# Interface mutations in a minibinder against a Myrtoideae Gnk2-homologous protein

The binder covered a mostly helical surface of a Gnk2-homologous domain-containing protein from Myrtoideae, where aromatic and charged side chains lay together, bordered by loops bearing tryptophan and tyrosine. All structures were modelled, and every effect on binding is a prediction rather than a measurement.

Target sequence: MATFQRIATIASAIFFTFHVARGKPDTTLVAKVCNGAKYSPWSTYDYNIGQVLDCLFDFTADSGFNKYCQSTGDDNKCYGHAACNGAISHSDCTTCLREAWKYIFDGCIYSIGAQVQLKDCRIRYEQYPFTE

Starting minibinder (93 residues): DVDFANMSEEELLEIFRRAARRNGVDPDDPSFADPDSDEFRYFDPLDHVAGMSREQLRDHLRIALRRFSILGPGSVRGRASLIMAAFYEHALQ

Backbone model:
């Protein structure tokens, strides 16, 4: 019990040390689709989603605003895609994808697959390979 | 090769206090606890990290910190990610 209170305290302060570049993309939510099936927190698949979203966040702008990523290894693979409006800057693309990630995690809680379309960008991830 | 399974409660608390201070967090602020969180109800962080290689620990740490930076401390999932980042970081010491 005391250990969880101390752990929770750690989470609040680290937020102030992790900032990313700010921009002003149009992050108006256009559509959100969540798979009704759920994964377990901290499962292999949860980590695999994290790998995919990290890859999409880091590389979409530098990959012509259009990027496919997949998790490593053979177990419970996750496949993802992100795209940004070609008229926005690299930093605005990254900022938009951050907001799309928040929509996924806040709105598609534990969903095995999800899509979020914002005005200036989109993210999708699934348990199966896809093109769109 | 840290053996979390044999650590006392005091040793675990010291790990988290050290991580908190390194990141500018007051480890004694009680407002941080969320006893109803499903993130850890059926999950043992000590068992989870005990089998990881150093490369796996670094990769998991990076992803947990990225998730926290996006979700923030106001999010249950954000706080859980930071908690796990502290476990990964300690195991790398």
């Amino acid at each position: 019990m005391a250990t969880f209170q101390r752990i929770a305290t750690i989470a609040s302060a680290i937020f102030f040390t992790f900032h990313v570049a700010r921009g002003k993309p149009d992050t108006t939510l256009v559509a959100k689709v969540c798979n009704g099936a759920k994964y377990s927190p901290w499962s292999t698949y949860d980590y695999n989603i994290g790998q995919v979203l990290d890859c999409l966040f880091d590389f979409t702008a530098d990959s012509g605003f259009n990027k496919y990523c997949q998790s490593t290894g053979d177990d419970n693979k996750c496949y993802g895609h992100a795209a940004c409006n070609g008229a926005i800057s690299h930093s605005d693309c990254t900022t938009c994808l951050r907001e799309a990630w928040k929509y996924i995690f806040d709105g598609c809680i534990y969903s095995i697959g999800a899509q979020v379309q914002l005005k200036d960008c989109r993210i999708r991830y699934e348990q199966y390979p896809f093109t769109e | 090769d840290v053996d979390f399974a044999n650590m006392s409660e005091e040793e675990l608390l010291e790990i988290f206090r050290r991580a908190a201070r390194r990141n500018g967090v007051d480890p004694d602020d009680p407002s941080f606890a969320d006893p109803d969180s499903d993130e850890f109800r059926y999950f043992d962080p000590l068992d989870h990290v005990a089998g990881m290689s150093r490369e796996q620990l670094r990769d998991h740490l990076r992803i947990a910190l990225r998730r926290f930076s996006i979700l923030g401390p106001g999010s249950v999932r954000g706080r859980a990610s930071l908690i796990m980042a502290a476990f990964y970081e300690h195991a790398l010491q």

The starting binder met this surface through helices 3 and 4 and a loop. Each variant was made from the incumbent, the best design up to that point. All mutations were in the binder.

## Arg41→Glu + Met84→Glu

Loop residue Arg41 had no stable target contact, while Met84 in helix 4 rested against target Trp42. Our model estimated that the pair diminished binding, and it was discarded. Glu84 still met Trp42 but lay near target Asp46, which lost its salt bridge to binder Arg67 as the binder shifted. Repulsion between the carboxylates was a plausible cause, although neither mutation was tested alone.

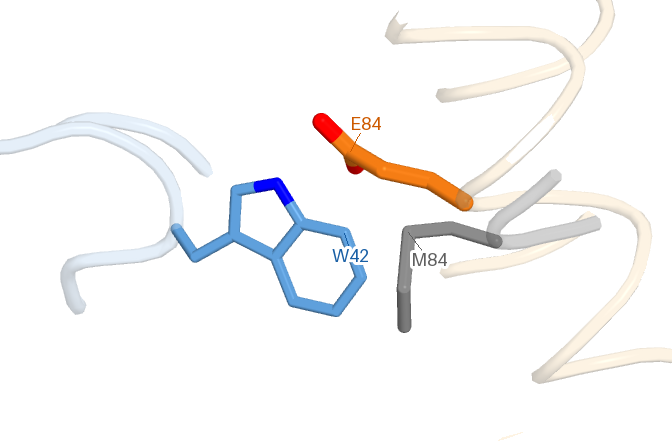
Met84→Glu beside target Trp42, with the old side chain in gray, the new one in orange and the target in blue. Dashes in these pictures mark polar contacts in a single prediction; the discussion ignores those that don't recur across predictions.

## Phe43→Lys + His60→Arg

Loop residue Phe43 lay against target Trp42, and His60 in helix 3 against target Tyr47. The predicted effect of these mutations was to leave binding about as it was, so the incumbent stood. Lys43 made no lasting contact, whereas Arg60 retained Tyr47 and hydrogen-bonded to the Trp42 backbone. In the altered pose, binder Tyr88 reached Trp42 and binder Asp59 hydrogen-bonded to Tyr47. Gains may have offset losses.

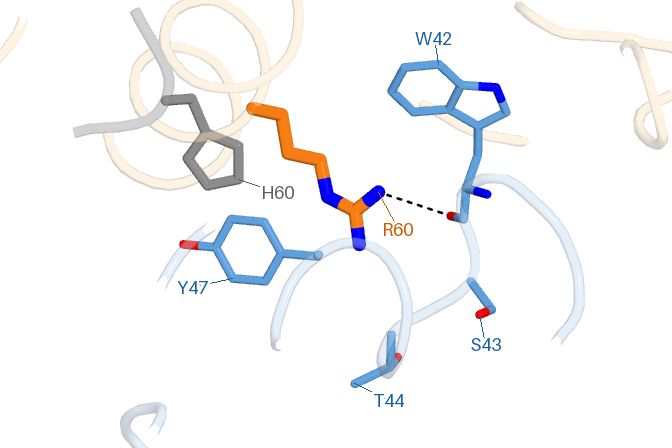
His60→Arg with target Trp42, Ser43, Thr44 and Tyr47.

## Phe40→Val

Loop residue Phe40 only grazed target Trp42. With valine there, the modelled complex seemed more loosely bound, and Phe40 was kept. Val40 had no stable partner, and the repositioned binder lost the hydrogen bond from Glu39 to target Trp42 and the packing of Arg66 against target Trp101. The aromatic ring may have supported the loop in a way that a small, branched side chain could not.

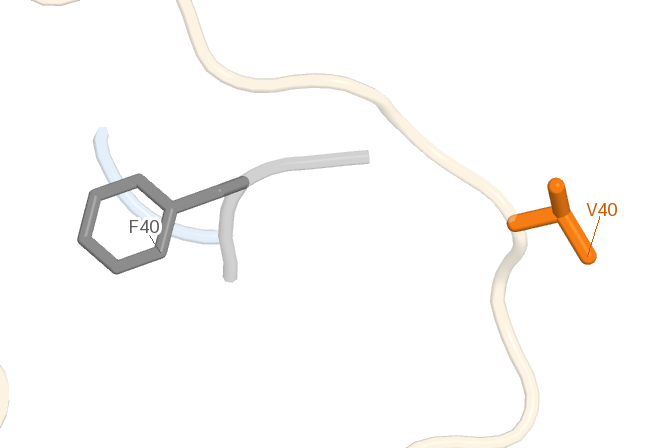
Phe40→Val, with the old binder superposed on the new pose and no target residue close enough to draw.

## Arg77→Leu + Ala80→Val

In helix 4, Arg77 hydrogen-bonded to target Tyr39 and lay against target Phe105 and Tyr110, while Ala80 brushed target Trp42. The predicted effect on binding, judged against the incumbent, was a large reduction, and both mutations were dropped. Val80 gained packing against Trp42, but Leu77 retained only Phe105. Leucine lacks arginine's reach and hydrogen-bond donors, a likely explanation, though Val80 may have contributed.

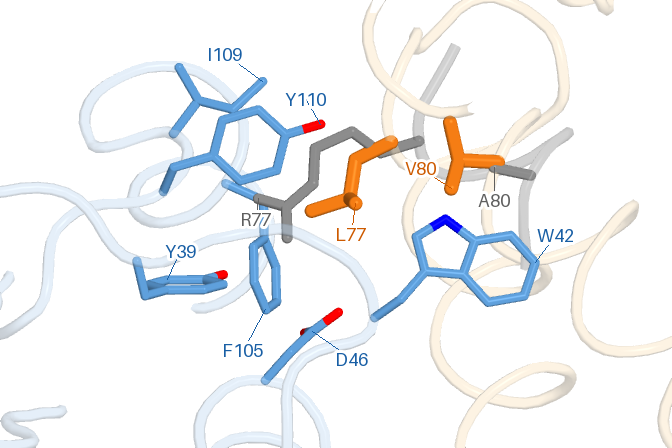
Arg77→Leu + Ala80→Val among target Tyr39, Trp42, Phe105 and Tyr110.

## Phe16→Val + Asn23→Phe

Neither Phe16 nor Asn23, both in helix 1, contacted the target consistently. The binder bearing these mutations was predicted to engage the target about as tightly as the incumbent, which stayed. The new side chains also lacked stable partners, perhaps explaining the tolerance. The pose moved and the backbone of binder Glu39 gained a hydrogen bond to target Trp42, without evident benefit.

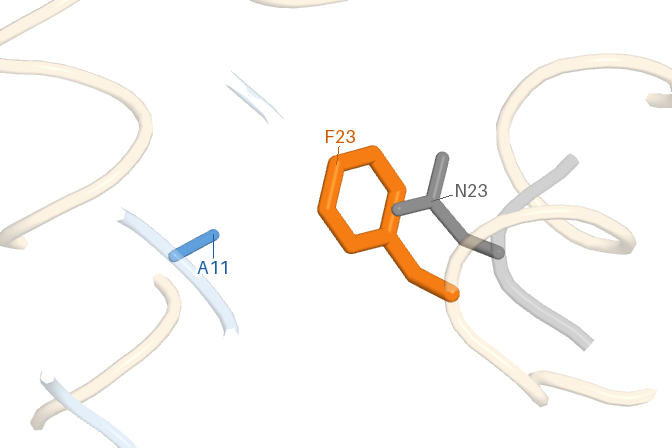
Asn23→Phe near target Ala11, with the old binder superposed on the new pose.

## Arg66→Pro

From helix 3, Arg66 formed salt bridges with target Asp54 and Asp58 and leaned on target Phe57 and Trp101. The computed effect of proline on binding was strongly negative, and it was rejected. The variant could not be placed reliably on the target. Proline removes both the positive charge and the backbone amide hydrogen, so lost ion pairs and a distorted helix could each have contributed.

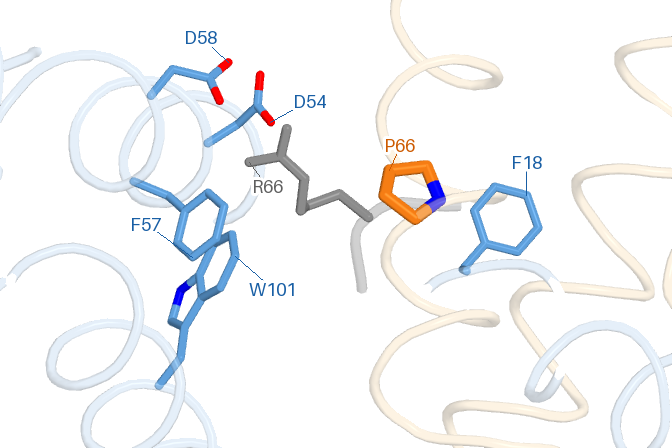
Arg66→Pro superposed on the earlier pose, with target Asp54, Phe57, Asp58 and Trp101.

## His60→Asp

His60 in helix 3 rested against target Tyr47. Our model estimated that aspartate diminished binding, so histidine remained. Asp60 still touched Tyr47, but the binder moved and its Glu39 no longer packed against target Tyr110. A short carboxylate was probably a poorer neighbour for an aromatic ring than histidine or the previously tolerated arginine.

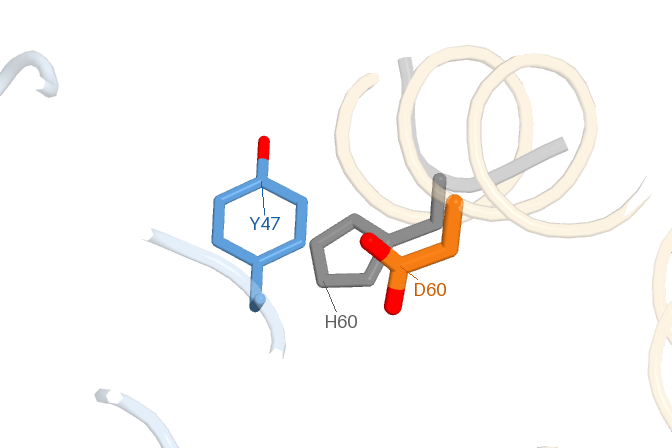
His60→Asp beside target Tyr47.

## Leu13→Ala + Ser69→Asp

Leu13 in helix 1 had no persistent target contact, and Ser69 in helix 3 scarcely reached target Arg98. What the pair did to predicted binding was leave it essentially unchanged, and it was not adopted. In a shifted pose, Asp69 formed a salt bridge and a backbone hydrogen bond with Arg98. The cost of desolvating the charges, or of shortening Leu13, may have cancelled any gain.

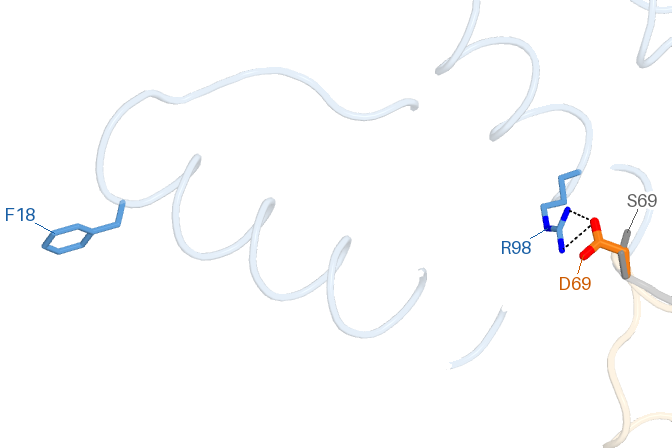
Ser69→Asp with target Phe18 and Arg98.

## Pro73→Lys

Pro73 occupied the loop between helices 3 and 4, without a regular target partner. With lysine there, the modelled complex seemed about as tightly bound, and the incumbent was retained. Although the pose changed, Lys73 found no stable contact, suggesting that neither side chain contributed much to the interface.

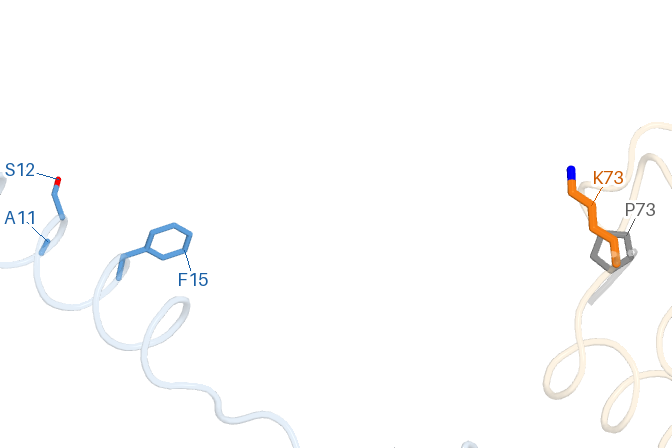
Pro73→Lys near target Ala11, Ser12 and Phe15.

## Ile83→Thr

Ile83 in helix 4 made no sustained contact with the target. Judged against the incumbent, the predicted effect of threonine on binding was an improvement, and this variant became the incumbent. Thr83 made no sustained contact either, but the binder settled differently. Its Glu39 met target Pro41, its Arg66 and Ile70 met target Leu53, and Arg66 left target Phe57 and Trp101. The benefit was presumably indirect.

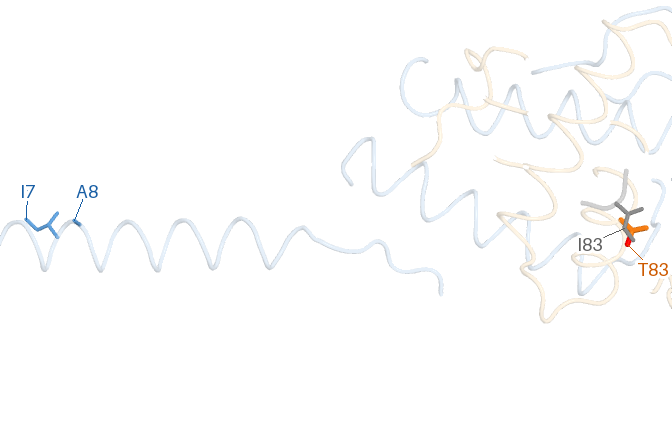
Ile83→Thr near target Ile7 and Ala8.

## Ile63→Val + Val76→Asn

Ile63 in helix 3 sat against target Tyr47, Gly50 and Gln51, whereas Val76 in helix 4 had no stable partner. The binder bearing both mutations was predicted to engage the target more tightly than the incumbent, and replaced it. Val63 kept Tyr47 and Gly50, and Asn76 formed no lasting contact. Binder Arg67 gained target Trp101, while the contacts with target Leu53 lapsed. The smaller valine may have fitted better over Gly50, but its contribution could not be separated from that of Asn76.

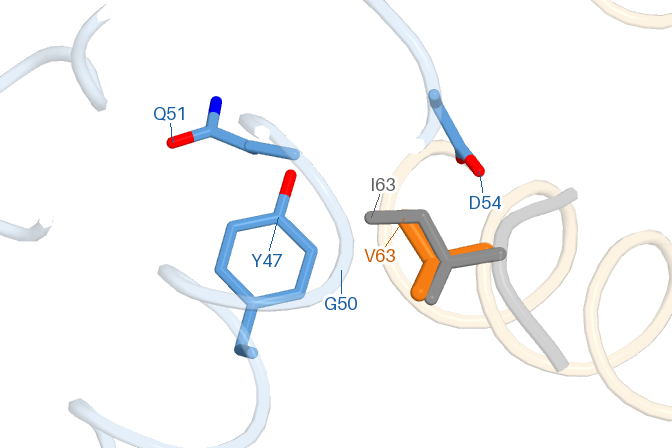
Ile63→Val with target Tyr47, Gly50, Gln51 and Asp54.

## Arg18→Glu + Arg77→Ala

Arg18 in helix 1 lacked a stable target contact. Arg77 lay against target Phe105 and Tyr110 and hydrogen-bonded to target Tyr39 and the Phe105 backbone. The computed effect on binding was strongly negative, and the pair was discarded. Ala77 retained only packing against Phe105. The binder shifted and picked up contacts near the target's N-terminus, including Glu18 with target Ala11. Alongside the leucine variant, this suggested a need for arginine's length and polar tip, although position 77 was never mutated alone.

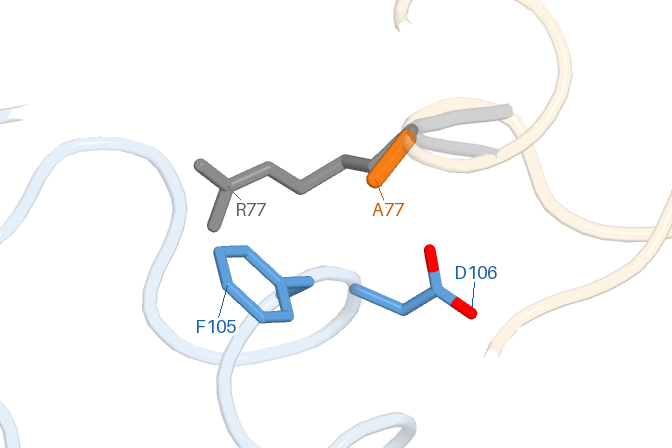
Arg77→Ala with target Phe105 and Asp106, the old binder superposed on the new pose.

## Arg67→Ile + Leu71→Thr

Both helix 3 residues touched target Trp101 and Phe105. Arg67 also formed a salt bridge with target Asp46, and Leu71 reached target Lys102. With these mutations, the modelled complex seemed far more loosely bound, and the incumbent stood. No dependable binding geometry emerged. Loss of the ion pair, reduced nonpolar cover for the aromatic rings, or both could have been responsible.

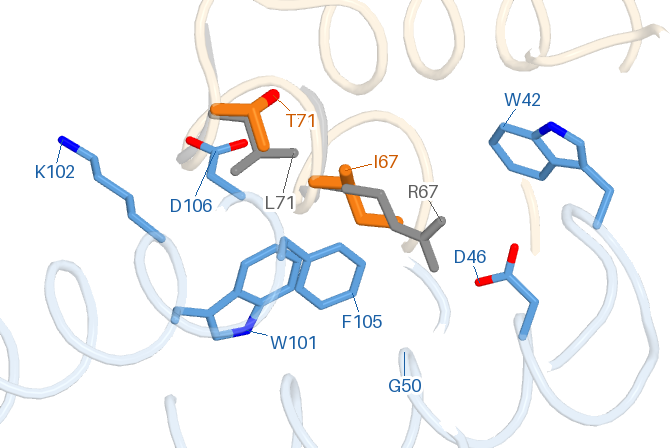
Arg67→Ile + Leu71→Thr superposed on the earlier pose, with target Asp46, Trp101, Lys102 and Phe105.

## Asp1→Ala + Arg67→Gln

The binder's N-terminal Asp1 formed a salt bridge with target Arg98, as Arg67 did with target Asp46. The predicted effect on binding, relative to the incumbent, was a reduction, and neither mutation was kept. Both ion pairs disappeared, Gln67 touched only target Trp101, and binder Arg77 lost its hydrogen bonds to the target. Neutral glutamine probably could not replace the charge facing Asp46, though the loss of Asp1 may also have mattered.

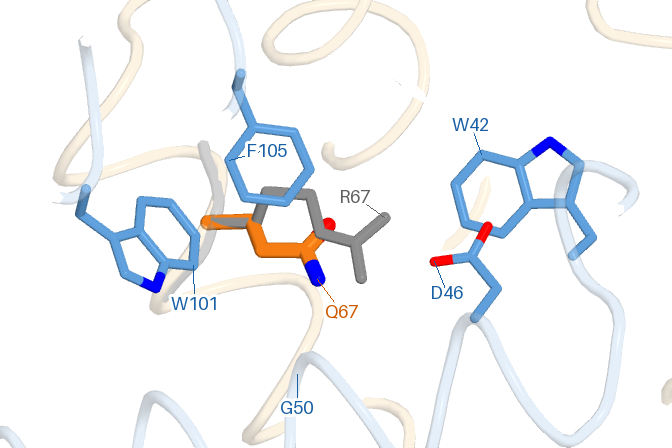
Arg67→Gln with target Trp42, Asp46, Trp101 and Phe105.

## Pro45→Leu

Pro45 in helix 2 had no consistent target contact. Our model estimated that leucine greatly diminished binding, so proline was retained. Leu45 likewise had no partner, yet target Trp42 lost its hydrogen bond to binder Glu39 and its packing with binder Phe43, and binder Arg67 left target Trp101. Proline's constrained backbone may have held the preceding loop in position.

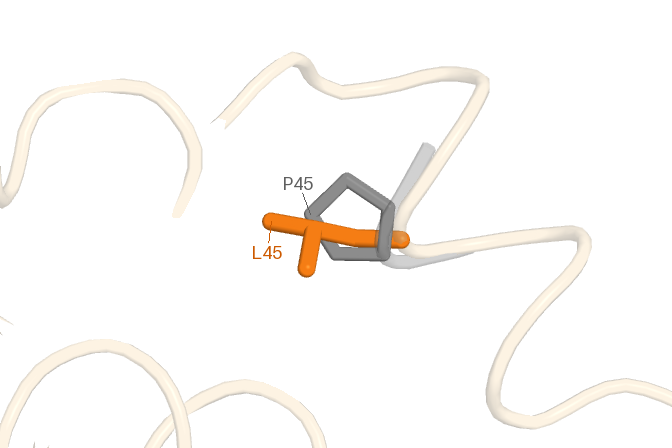
Pro45→Leu, with the old binder superposed on the new pose and no target residue within drawing range.

## Glu39→Tyr + Arg41→Glu

Loop residue Glu39 touched target Pro41, Trp42 and Tyr110, hydrogen-bonding to Trp42 and Tyr110, while Arg41 had no stable partner. What the pair did to predicted binding was strengthen it, and the variant became the incumbent. Neither Tyr39 nor Glu41 of the binder contacted the target consistently, so the contacts did not explain the gain. Glu41 had also appeared in the discarded Met84→Glu variant, and neither mutation could be credited alone.

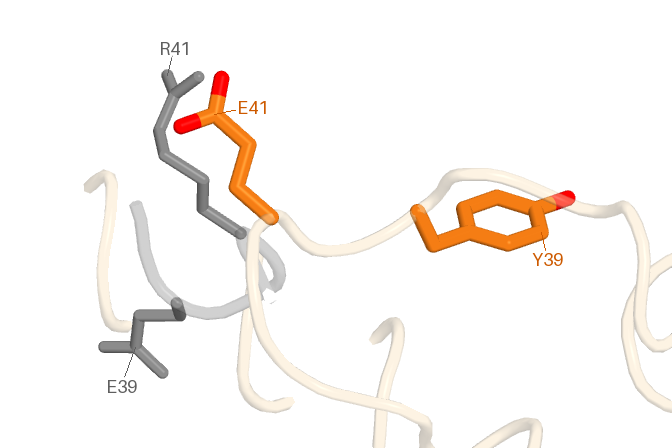
Glu39→Tyr + Arg41→Glu, with the old binder superposed on the new pose and no target residue near enough to show.

## Ser69→Asp

Ser69 in helix 3, which lightly touched target Arg98, was now mutated alone. With aspartate there, the modelled complex seemed more loosely bound, and serine stayed. Asp69 again formed a salt bridge and a backbone hydrogen bond with Arg98, which left the decline unexplained. The difference from the earlier neutral result could have reflected the changed incumbent or the absence of Leu13→Ala.

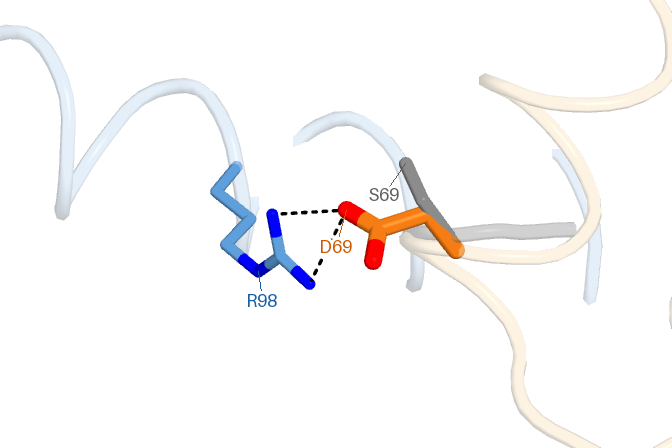
Ser69→Asp beside target Arg98.

## Glu39→Tyr + Arg41→Glu + Ile63→Val + Val76→Asn + Ile83→Thr

The best design overall carried these mutations. Its interface was modelled with confidence, and its predicted binding was far better than that of the starting binder.

Final sequence: DVDFANMSEEELLEIFRRAARRNGVDPDDPSFADPDSDYFEYFDPLDHVAGMSREQLRDHLRVALRRFSILGPGSNRGRASLTMAAFYEHALQ

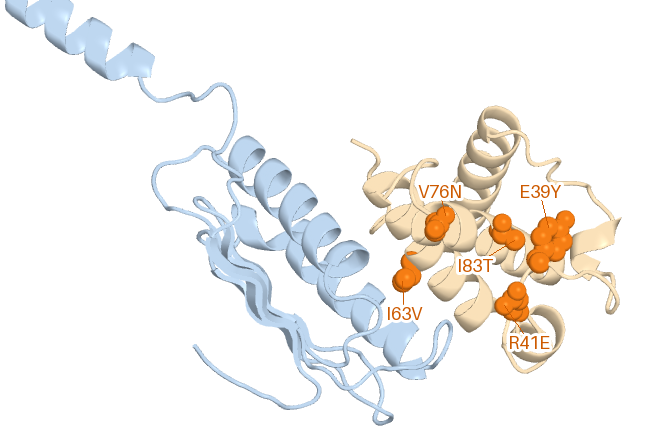
The whole final complex, with the target in pale blue, the binder in pale orange and side chains differing from the start as orange spheres.

The predictions favored a helix 3 that matched the target's acidic and aromatic surface. Binder Arg66 paired with target Asp54 and Asp58, and binder Arg67 with target Asp46. Aliphatic Ile70 and Leu71 covered target Trp101 and Phe105, while His60 and compact Val63 met target Tyr47. In helix 4, they favored a long hydrogen-bond donor, Arg77, among target Tyr39, Phe105 and Tyr110. Target Trp42 was best served by nonpolar neighbours, binder Phe40, Phe43 and Met84, apparently supported by Pro45.

The predictions disfavored proline at binder position 66, leucine at 45, valine at 40, and variants that removed Arg67 or Arg77. Added carboxylates at 60, 69 or 84 accompanied unchanged or weaker predicted binding, even where a salt bridge formed. The favored designs preserved the interface arginines and their surrounding nonpolar packing while varying residues beside that core.